# Side-chain swaps in an antibody Fv against Streptomyces RipA

The starting design was an antibody Fv modelled against a largely helical surface of RipA, an HTH-type transcriptional regulator from Streptomyces. All structures and binding outcomes described here were computed, not measured.

Target sequence: MHLPAPTAPALRALCAILHADPGDPRTLAALGREIGASDRTLSRLFRSDLGMTFPQWRTQLRLYRALVLLAEGTPVTTVAHACGWSSASAFIDVFRRAHGHTPGAHLARGGAEER

Starting design: VH: EVQLVESGGGLVQPGGSLRLSCAASGFTFGPYSINWVRQAPGKGLEWVGEIMNLFFVVTTHYAESVKGRFTISRDDSKNSLYLQMNSLKTEDTAVYYCARIPLPYLSRHGPEYSEEPWGQGTTVTVSS VL: DIVMTQTPLSLSVTPGQPASISCKSSQSLLLKRVGSFLNWVLQKPGQSPQRLIYEASNRDSGVPDRFSGSGSGTDFTLKISRVEAEDVGVYYCMQSYTPLTFGQGTKLEIK

Structure prediction before any mutation:
């Protein structure tokens, strides 16, 4: 009998690290060493539990945190660096691809639907 | 002070529905697992389900005994969770608690991440 | 599901005497380099559950030092060095390694 697997403790721990510091630049392998899990195991868990890869998930997390900071009035350059992008331009490019408009246009539309 | 408060309990006939609420104060929903736990009269604690917002992706999991009948949802504007209970059975009679369970490793980042508030509970009675 | 087995299911203790409760899990609760996801929860009469011990051995804030937890992996113990009247209630071990599961509970009474 196949039962849906609950989110594994290792995956929960990794996500807690990055939720506390979304700009953390460590590779999945380095993060895995911190919590005692291999990157192969973690990669499988990301796919099985979340339906996405670690890079995809990390980008979504960073964009989510960026939206929170933008809604609080944090300048775009500061947001980019806090969330792990090397420049405001890099952040804006990723944001535009995900939302279809710039961070400035997003704020003008009242995009405070997430926290 | 971090708090959870359940409401919405009551008396319902078998086959009926109820919606329970769990209102959070002193924290916002984030990297926490929020759980519904129930206790039948004179019995121990039984997990019902969880909602987790670790990955910006909201996931839910349910005990086999309630899967398909109960649904956990969240309303961020009210800082609240809901347990929608359908097709209720007499064995669903219990006090229902919501509880915030700290994530592994996160407790190392401060005492606020290690807190585990439990609500005071709301009573559901399913009886003919 | 991870099954949690608690013994004994009932204790009657003279005030000042020690008490010990055992909890065994059907699977290891250890995440290497992080810890064991075993918690002890007390439900006093008429109250909601309240955590005492997290990660097998860490006392929660405000929990007296007469409470201690030990164990790793699958075998865990809660000890009360000197039972007091305020300690009455039902003690549950709870694992948070996967979706929560609980031991059957141990009712502690004063004789």
């Amino acid at each position: 009998m196949h039962l849906p697997a609950p989110t594994a403790p290792a995956l929960r721990a990794l996500c807690a690290i990055l939720h506390a510091d979304p700009g953390d630049p460590r590779t999945l392998a380095a993060l895995g060493r911190e919590i005692g899990a291999s990157d192969r195991t973690l990669s499988r868990l990301f796919r099985s539990d979340l339906g996405m890869t670690f890079p995809q998930w990390r980008t979504q997390l960073r964009l989510y945190r960026a939206l929170v900071l933008l809604a609080e009035g944090t300048p775009v350059t500061t947001v980019a660096h806090a969330c792990g992008w090397s420049s405001a331009s890099a952040f804006i490019d990723v944001f535009r691809r995900a939302h279809g408009h710039t961070p400035g246009a997003h704020l003008a539309r009242g995009g405070a639907e997430e926290r | 002070e971090v708090q959870l408060v359940e409401s919405g309990g009551g008396l319902v006939q078998p086959g009926g529905s109820l919606r329970l609420s769990c209102a959070a104060s002193g924290f916002t929903f984030g990297p926490y697992s929020i759980n519904w736990v129930r206790q039948a009269p004179g019995k121990g604690l039984e997990w019902v389900g969880e909602i987790m917002n670790l990955f910006f992706v909201v996931t839910t999991h349910y005990a086999e005994s309630v899967k398909g009948r109960f649904t956990i949802s969240r309303d961020d504007s009210k800082n609240s969770l809901y347990l929608q209970m359908n097709s209720l059975k007499t064995e669903d009679t219990a006090v229902y608690y919501c509880a915030r369970i700290p994530l592994p490793y996160l407790s190392r980042h401060g005492p606020e991440y290690s807190e585990e508030p439990w609500g005071q509970g709301t009573t559901v009675t399913v009886s003919s | 599901d991870i099954v949690m087995t608690q013994t004994p299911l009932s204790l009657s203790v003279t005030p000042g005497q020690p008490a010990s409760i055992s909890c065994k899990s059907s699977q290891s609760l250890l995440l290497k380099r992080v810890g064991s996801f075993l918690n002890w929860v007390l439900q006093k009469p008429g109250q909601s559950p309240q955590r005492l011990i997290y990660e097998a051995s860490n006392r929660d804030s405000g929990v007296p030092d007469r409470f201690s937890g030990s164990g790793s992996g699958t075998d865990f113990t809660l000890k009360i060095s000197r039972v007091e009247a305020e300690d009455v209630g039902v003690y549950y071990c709870m694992q948070s390694y996967t979706p929560l599961t609980f031991g059957q509970g141990t009712k502690l009474e004063i004789k």

Binder residues are marked HC (heavy chain) or LC (light chain), and unmarked residues belong to the target. Numbering is sequential along each chain.

HC E50 formed a salt bridge with R12, and HC F55 and HC F56 of CDR-H2 reached the patch around W57 and Y64. CDR-H3 lay along the helix bearing A13, A16 and I17, while the light chain covered P6, P9, A10 and I35.

## LC L31D

The LC L31D candidate underperformed the starting design in silico. Leucine had rested on P9 and A10, and with aspartate the complex could not be modelled reliably. A charge probably suited this nonpolar patch poorly. The starting design remained the parent sequence.

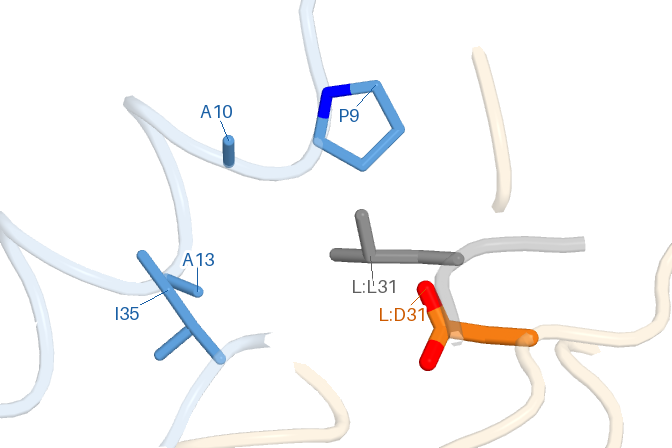
LC L31D beside target P9, A10, A13 and I35, with the old side chain gray, the new one orange and target residues blue. Throughout, dashed lines are the polar contacts of just the one model drawn; the text follows the consensus of the predictions, so the two can differ.

## LC K32G

LC K32G was predicted to strengthen binding. Lysine had only grazed I35 and G36, and glycine was similarly peripheral. Elsewhere, HC F55 traded C15 for Y64, HC F56 gained M52 and W57, and LC F37 left P9. Removing the side chain may have let the Fv settle differently. This candidate became the parent sequence.

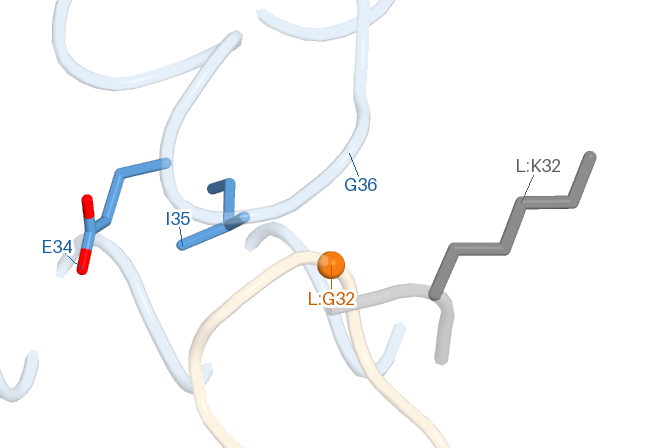
LC K32G near target E34, I35 and G36.

## HC Y105L

HC Y105L left predicted binding about the same and was not kept. Leucine retained tyrosine's contact with I17 and added A13, while LC R33 stopped packing against E34. The aromatic ring appeared dispensable.

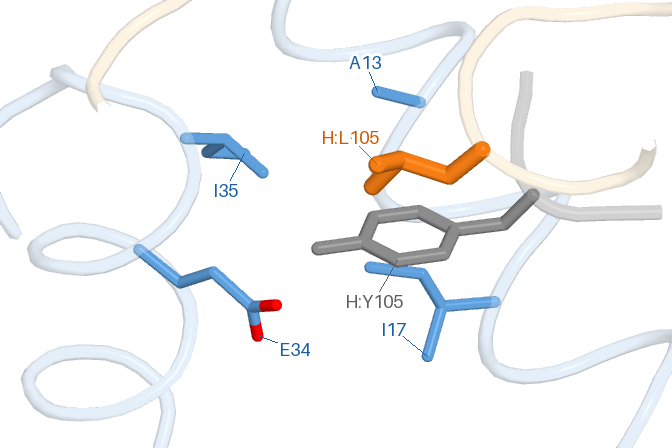
HC Y105L with target A13, I17, E34 and I35.

## HC L103W with LC L31W, R33K and Y97I

Combining HC L103W with LC L31W, R33K and Y97I gave a far poorer predicted binder. In the parent sequence, HC L103 touched A16, LC L31 and LC Y97 shared P9, and LC R33 formed a salt bridge with E34. The candidate had no dependable pose. The tryptophans may have crowded the interface, but no swap could be blamed individually.

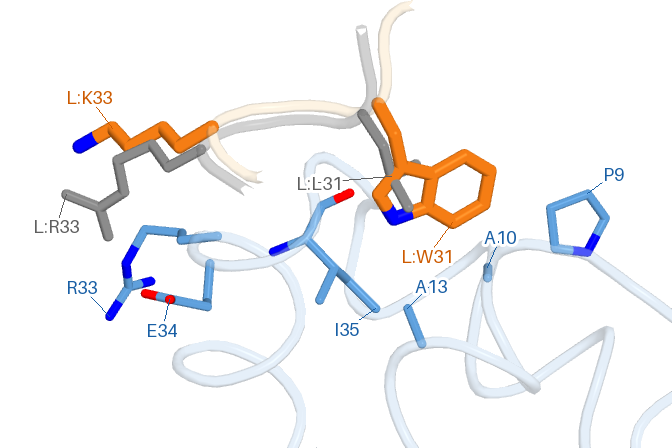
LC L31W and LC R33K with target P9, A10, A13, R33, E34 and I35.

## HC P31L

The HC P31L swap was neutral in silico and was set aside. Leucine lay against H19 as proline had, suggesting that either nonpolar side chain served.

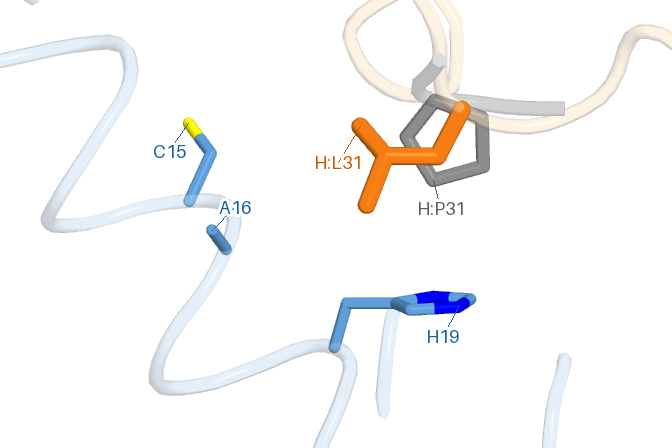
HC P31L near target C15, A16 and H19.

## HC F55Y and F56Y with LC R33Y and T98E

Together, HC F55Y, HC F56Y, LC R33Y and LC T98E were expected to hurt binding. The phenylalanines had covered the patch around W57, LC R33 had paired with E34, and LC T98 had skimmed P9. No reliable placement emerged for the candidate. Added hydroxyls on a largely hydrophobic surface, or removal of the charge facing E34, were possible causes.

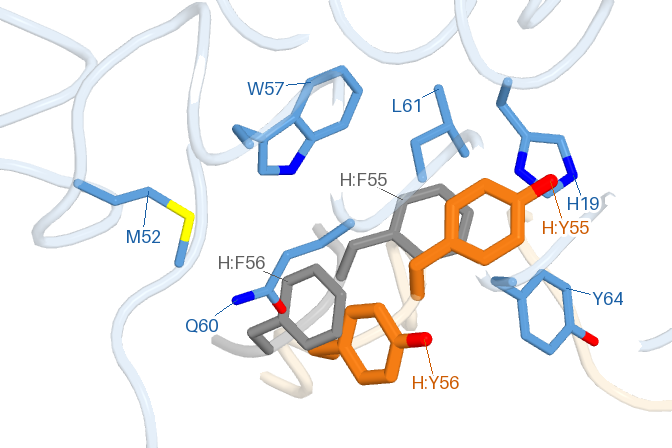
HC F55Y and HC F56Y with target H19, M52, W57, Q60, L61 and Y64.

## LC G32Q

LC G32Q was predicted to weaken binding, so glycine stayed. Glutamine, like glycine, only brushed E34, I35 and G36. The neighbouring LC R33 lost its backbone hydrogen bond to E34, and HC V57 left L50, although the heavy chain gained contacts with L3, A5 and P6. Since glycine also outperformed lysine in silico, this loop position probably favored minimal bulk or backbone flexibility.

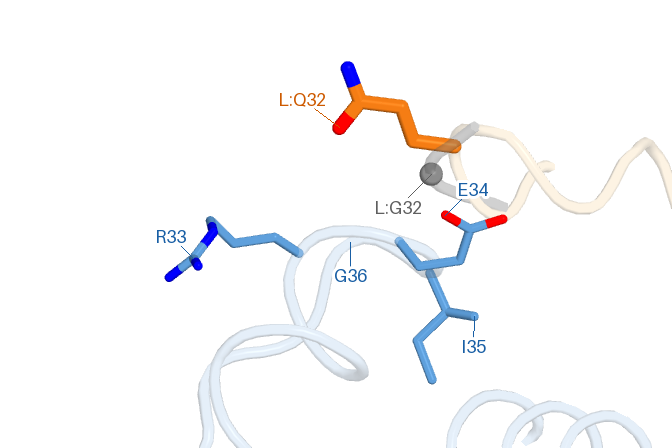
LC G32Q beside target R33, E34, I35 and G36.

## LC Y97M

With LC Y97M, predicted binding was essentially unchanged, and tyrosine was retained. Both side chains packed against P9, which apparently needed only a hydrophobic partner. Elsewhere, HC F56 exchanged M52 and W57 for Y64, and HC Y105 reached A20.

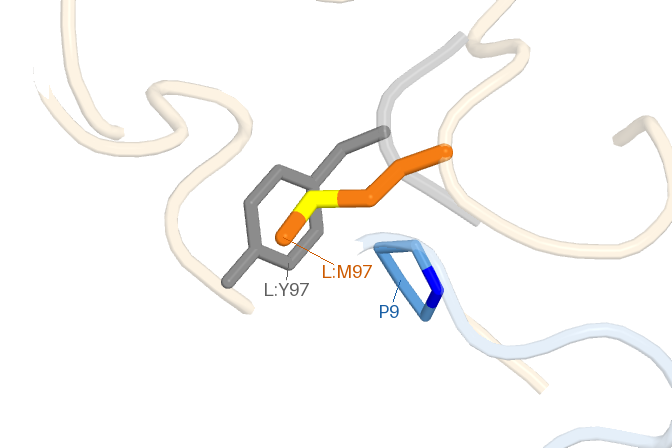
LC Y97M with target P9.

## HC F56P

The HC F56P candidate outperformed the parent sequence in silico. Phenylalanine had contacted M52, W57 and Q60, whereas proline kept only M52. However, HC F55 gained Q60 and replaced its packing on W57 with a backbone hydrogen bond to that residue. Proline restricts the backbone and may have held the loop in a shape suited to this bond. The swap was carried forward.

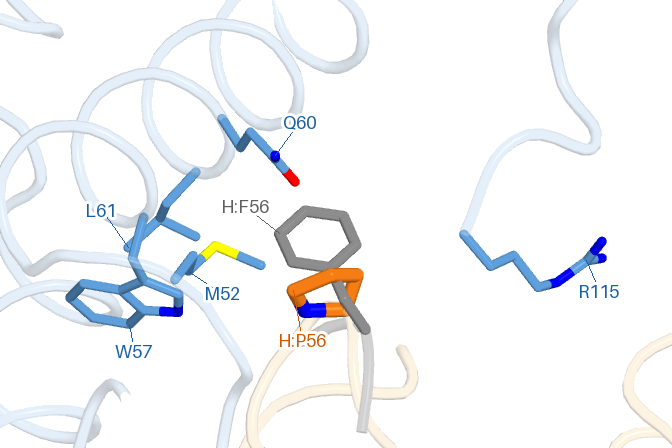
HC F56P among target M52, W57, Q60 and L61.

## HC L103Y

HC L103Y was expected neither to help nor to hurt, and was not adopted. Tyrosine kept leucine's contact with R12 but touched C15 instead of A16. Hydrogen bonds from HC H61 to A5 and HC Y105 to E34 disappeared, as did LC P99 packing on P6. These losses did not explain the even outcome.

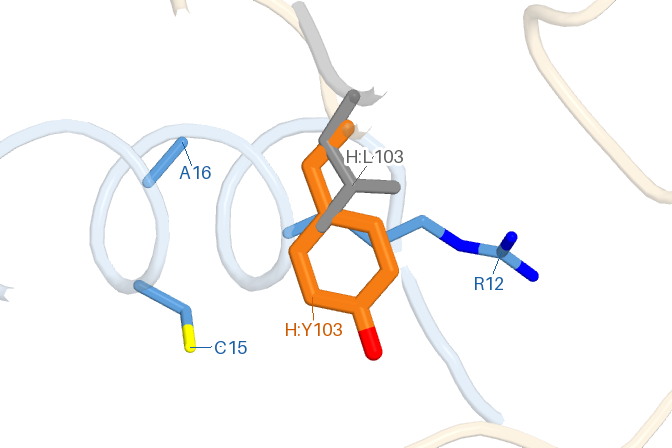
HC L103Y near target R12, C15 and A16.

## HC S33P

HC S33P produced a poorer predicted binder. Both serine and proline made only marginal contact with R12. Although LC L31 gained I35, HC P104 left A13 and HC Y105 lost its hold on E34. Proline in CDR-H1 may therefore have disturbed CDR-H3 indirectly.

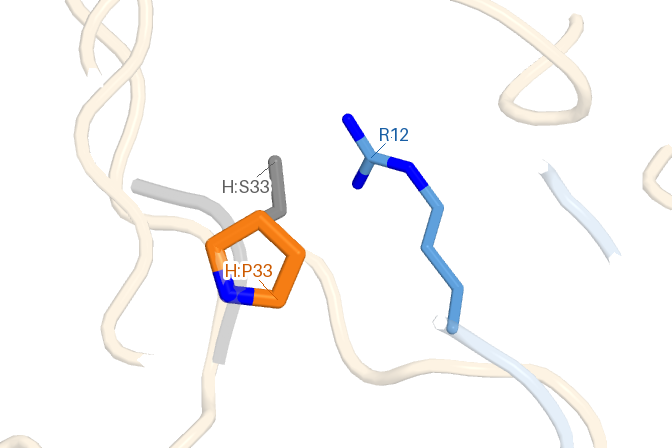
HC S33P beside target R12.

## HC S33K, F55Y and Y105N with LC T98S

The candidate carrying HC S33K, F55Y and Y105N with LC T98S was expected to be a much weaker binder. HC K33 brought a positive charge close to R12, HC Y55 lost L61, and HC N105 gave up I17 and E34. LC S98 stayed peripheral. The pose shifted, and CDR-H3 lost packing on A13, A16 and A20. Charge repulsion and reduced hydrophobic contact plausibly contributed, but their effects were not separated.

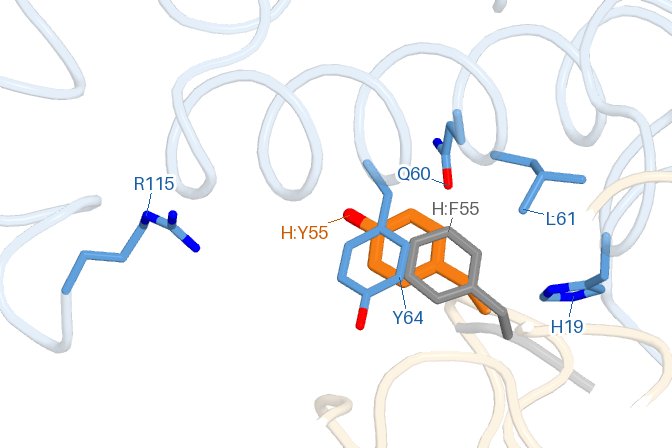
HC F55Y with target H19, Q60, L61 and Y64.

## LC V34K

LC V34K performed on a par with the parent sequence in silico and was not retained. Valine had rested on I35, while lysine found no stable partner. Nearby contacts rearranged: LC R33 lost its packing and backbone bond with E34, but LC G32 bonded to the backbone of I35 and HC Y105 packed against I35. These gains may have offset the losses.

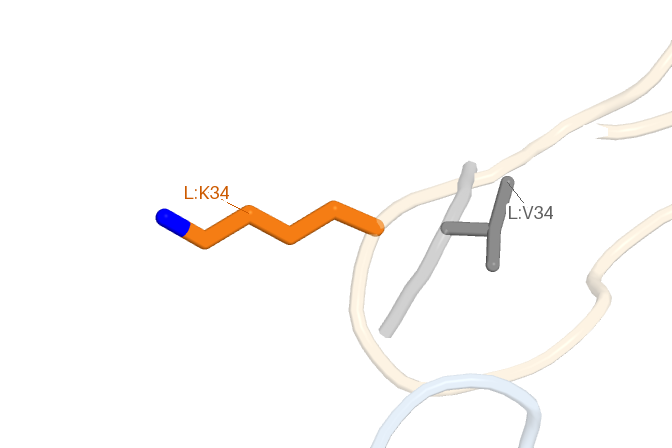
LC V34K, with the old binder overlaid on the new pose and no target residue near enough to draw.

## HC P31H, S33E and F55H with LC V34H

HC P31H, S33E and F55H, combined with LC V34H, were predicted to weaken binding greatly. The histidines replaced nonpolar residues that had met H19, the Q60–Y64 patch and I35. Although HC E33 could in principle have attracted R12, the pose was too uncertain to show any such pairing. Greater polarity at several packing sites was a plausible cause.

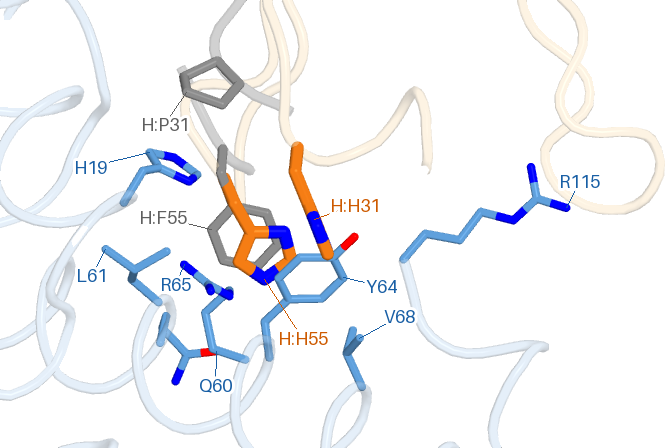
HC F55H and HC P31H with target H19, Q60, L61, Y64, R65 and V68.

## HC P31L, M52L, Y105T and L106P

The combination of HC P31L, M52L, Y105T and L106P was a better predicted binder and became the parent sequence. HC L31 kept H19 and added A20, which HC H109 released. HC L52 kept R12 and added T7. HC T105 lost tyrosine's hydrogen bond to E34 but packed on A16 and I17, while HC P106 met I17 and E34 where leucine had met A16. The group may have fitted the helix more closely. No single swap could be credited, and HC P31L alone had been neutral in an earlier parent sequence.

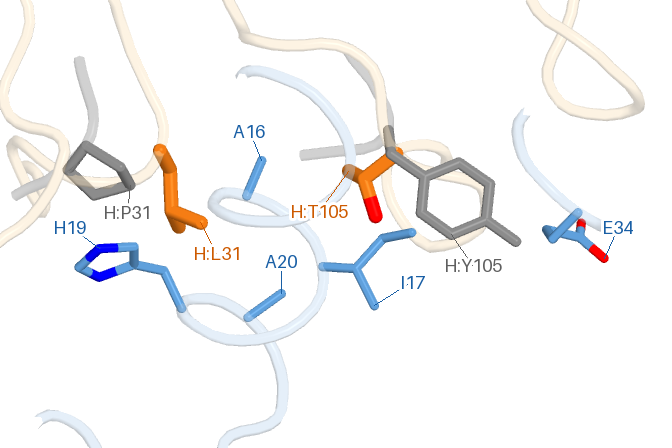
HC Y105T and HC P31L with target A16, I17, H19, A20 and E34.

## The resulting design

This last candidate was the best overall, carrying LC K32G and HC P31L, M52L, F56P, Y105T and L106P. It far outperformed the starting design in silico, although its interface was predicted with only moderate confidence.

Final design: VH: EVQLVESGGGLVQPGGSLRLSCAASGFTFGLYSINWVRQAPGKGLEWVGEILNLFPVVTTHYAESVKGRFTISRDDSKNSLYLQMNSLKTEDTAVYYCARIPLPTPSRHGPEYSEEPWGQGTTVTVSS VL: DIVMTQTPLSLSVTPGQPASISCKSSQSLLLGRVGSFLNWVLQKPGQSPQRLIYEASNRDSGVPDRFSGSGSGTDFTLKISRVEAEDVGVYYCMQSYTPLTFGQGTKLEIK

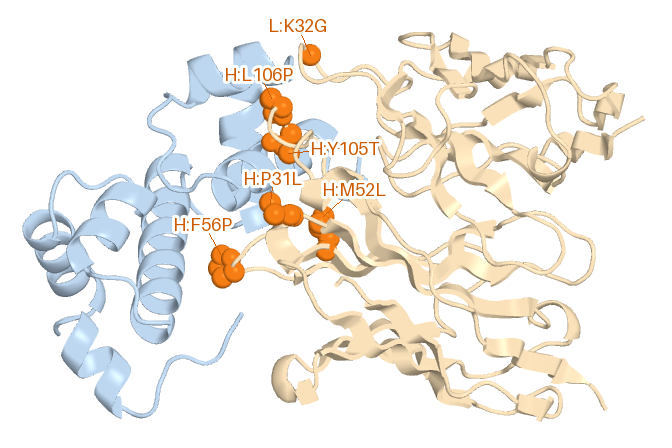
The final complex, with the target pale blue, the binder pale orange and side chains that differ from the start as orange spheres.

The predictions favored a mostly nonpolar interface around a salt bridge from HC E50 to R12, a pairing that no swap tested. In CDR-H2, they favored proline at HC 56 beside a phenylalanine at HC 55 that covered H19, Q60, L61 and Y64, with the loop backbone hydrogen-bonded to W57. HC 103 to 106 carried the contact with A13, A16 and I17, where compact side chains with nonpolar surface sufficed and no aromatic ring was needed. Leucines at HC 31 and HC 52 flanked this region.

In the light chain, the predictions favored glycine at LC 32 and hydrophobic residues at LC 31 and LC 97 over P9, while LC 34 tolerated lysine. They disfavored aspartate at LC 31, long polar side chains at LC 32 and proline at HC 33. Less certainly, because the evidence came from combined swaps, they also argued against positive charge near R12, tryptophan at HC 103 or LC 31, and more polar rings at HC 55.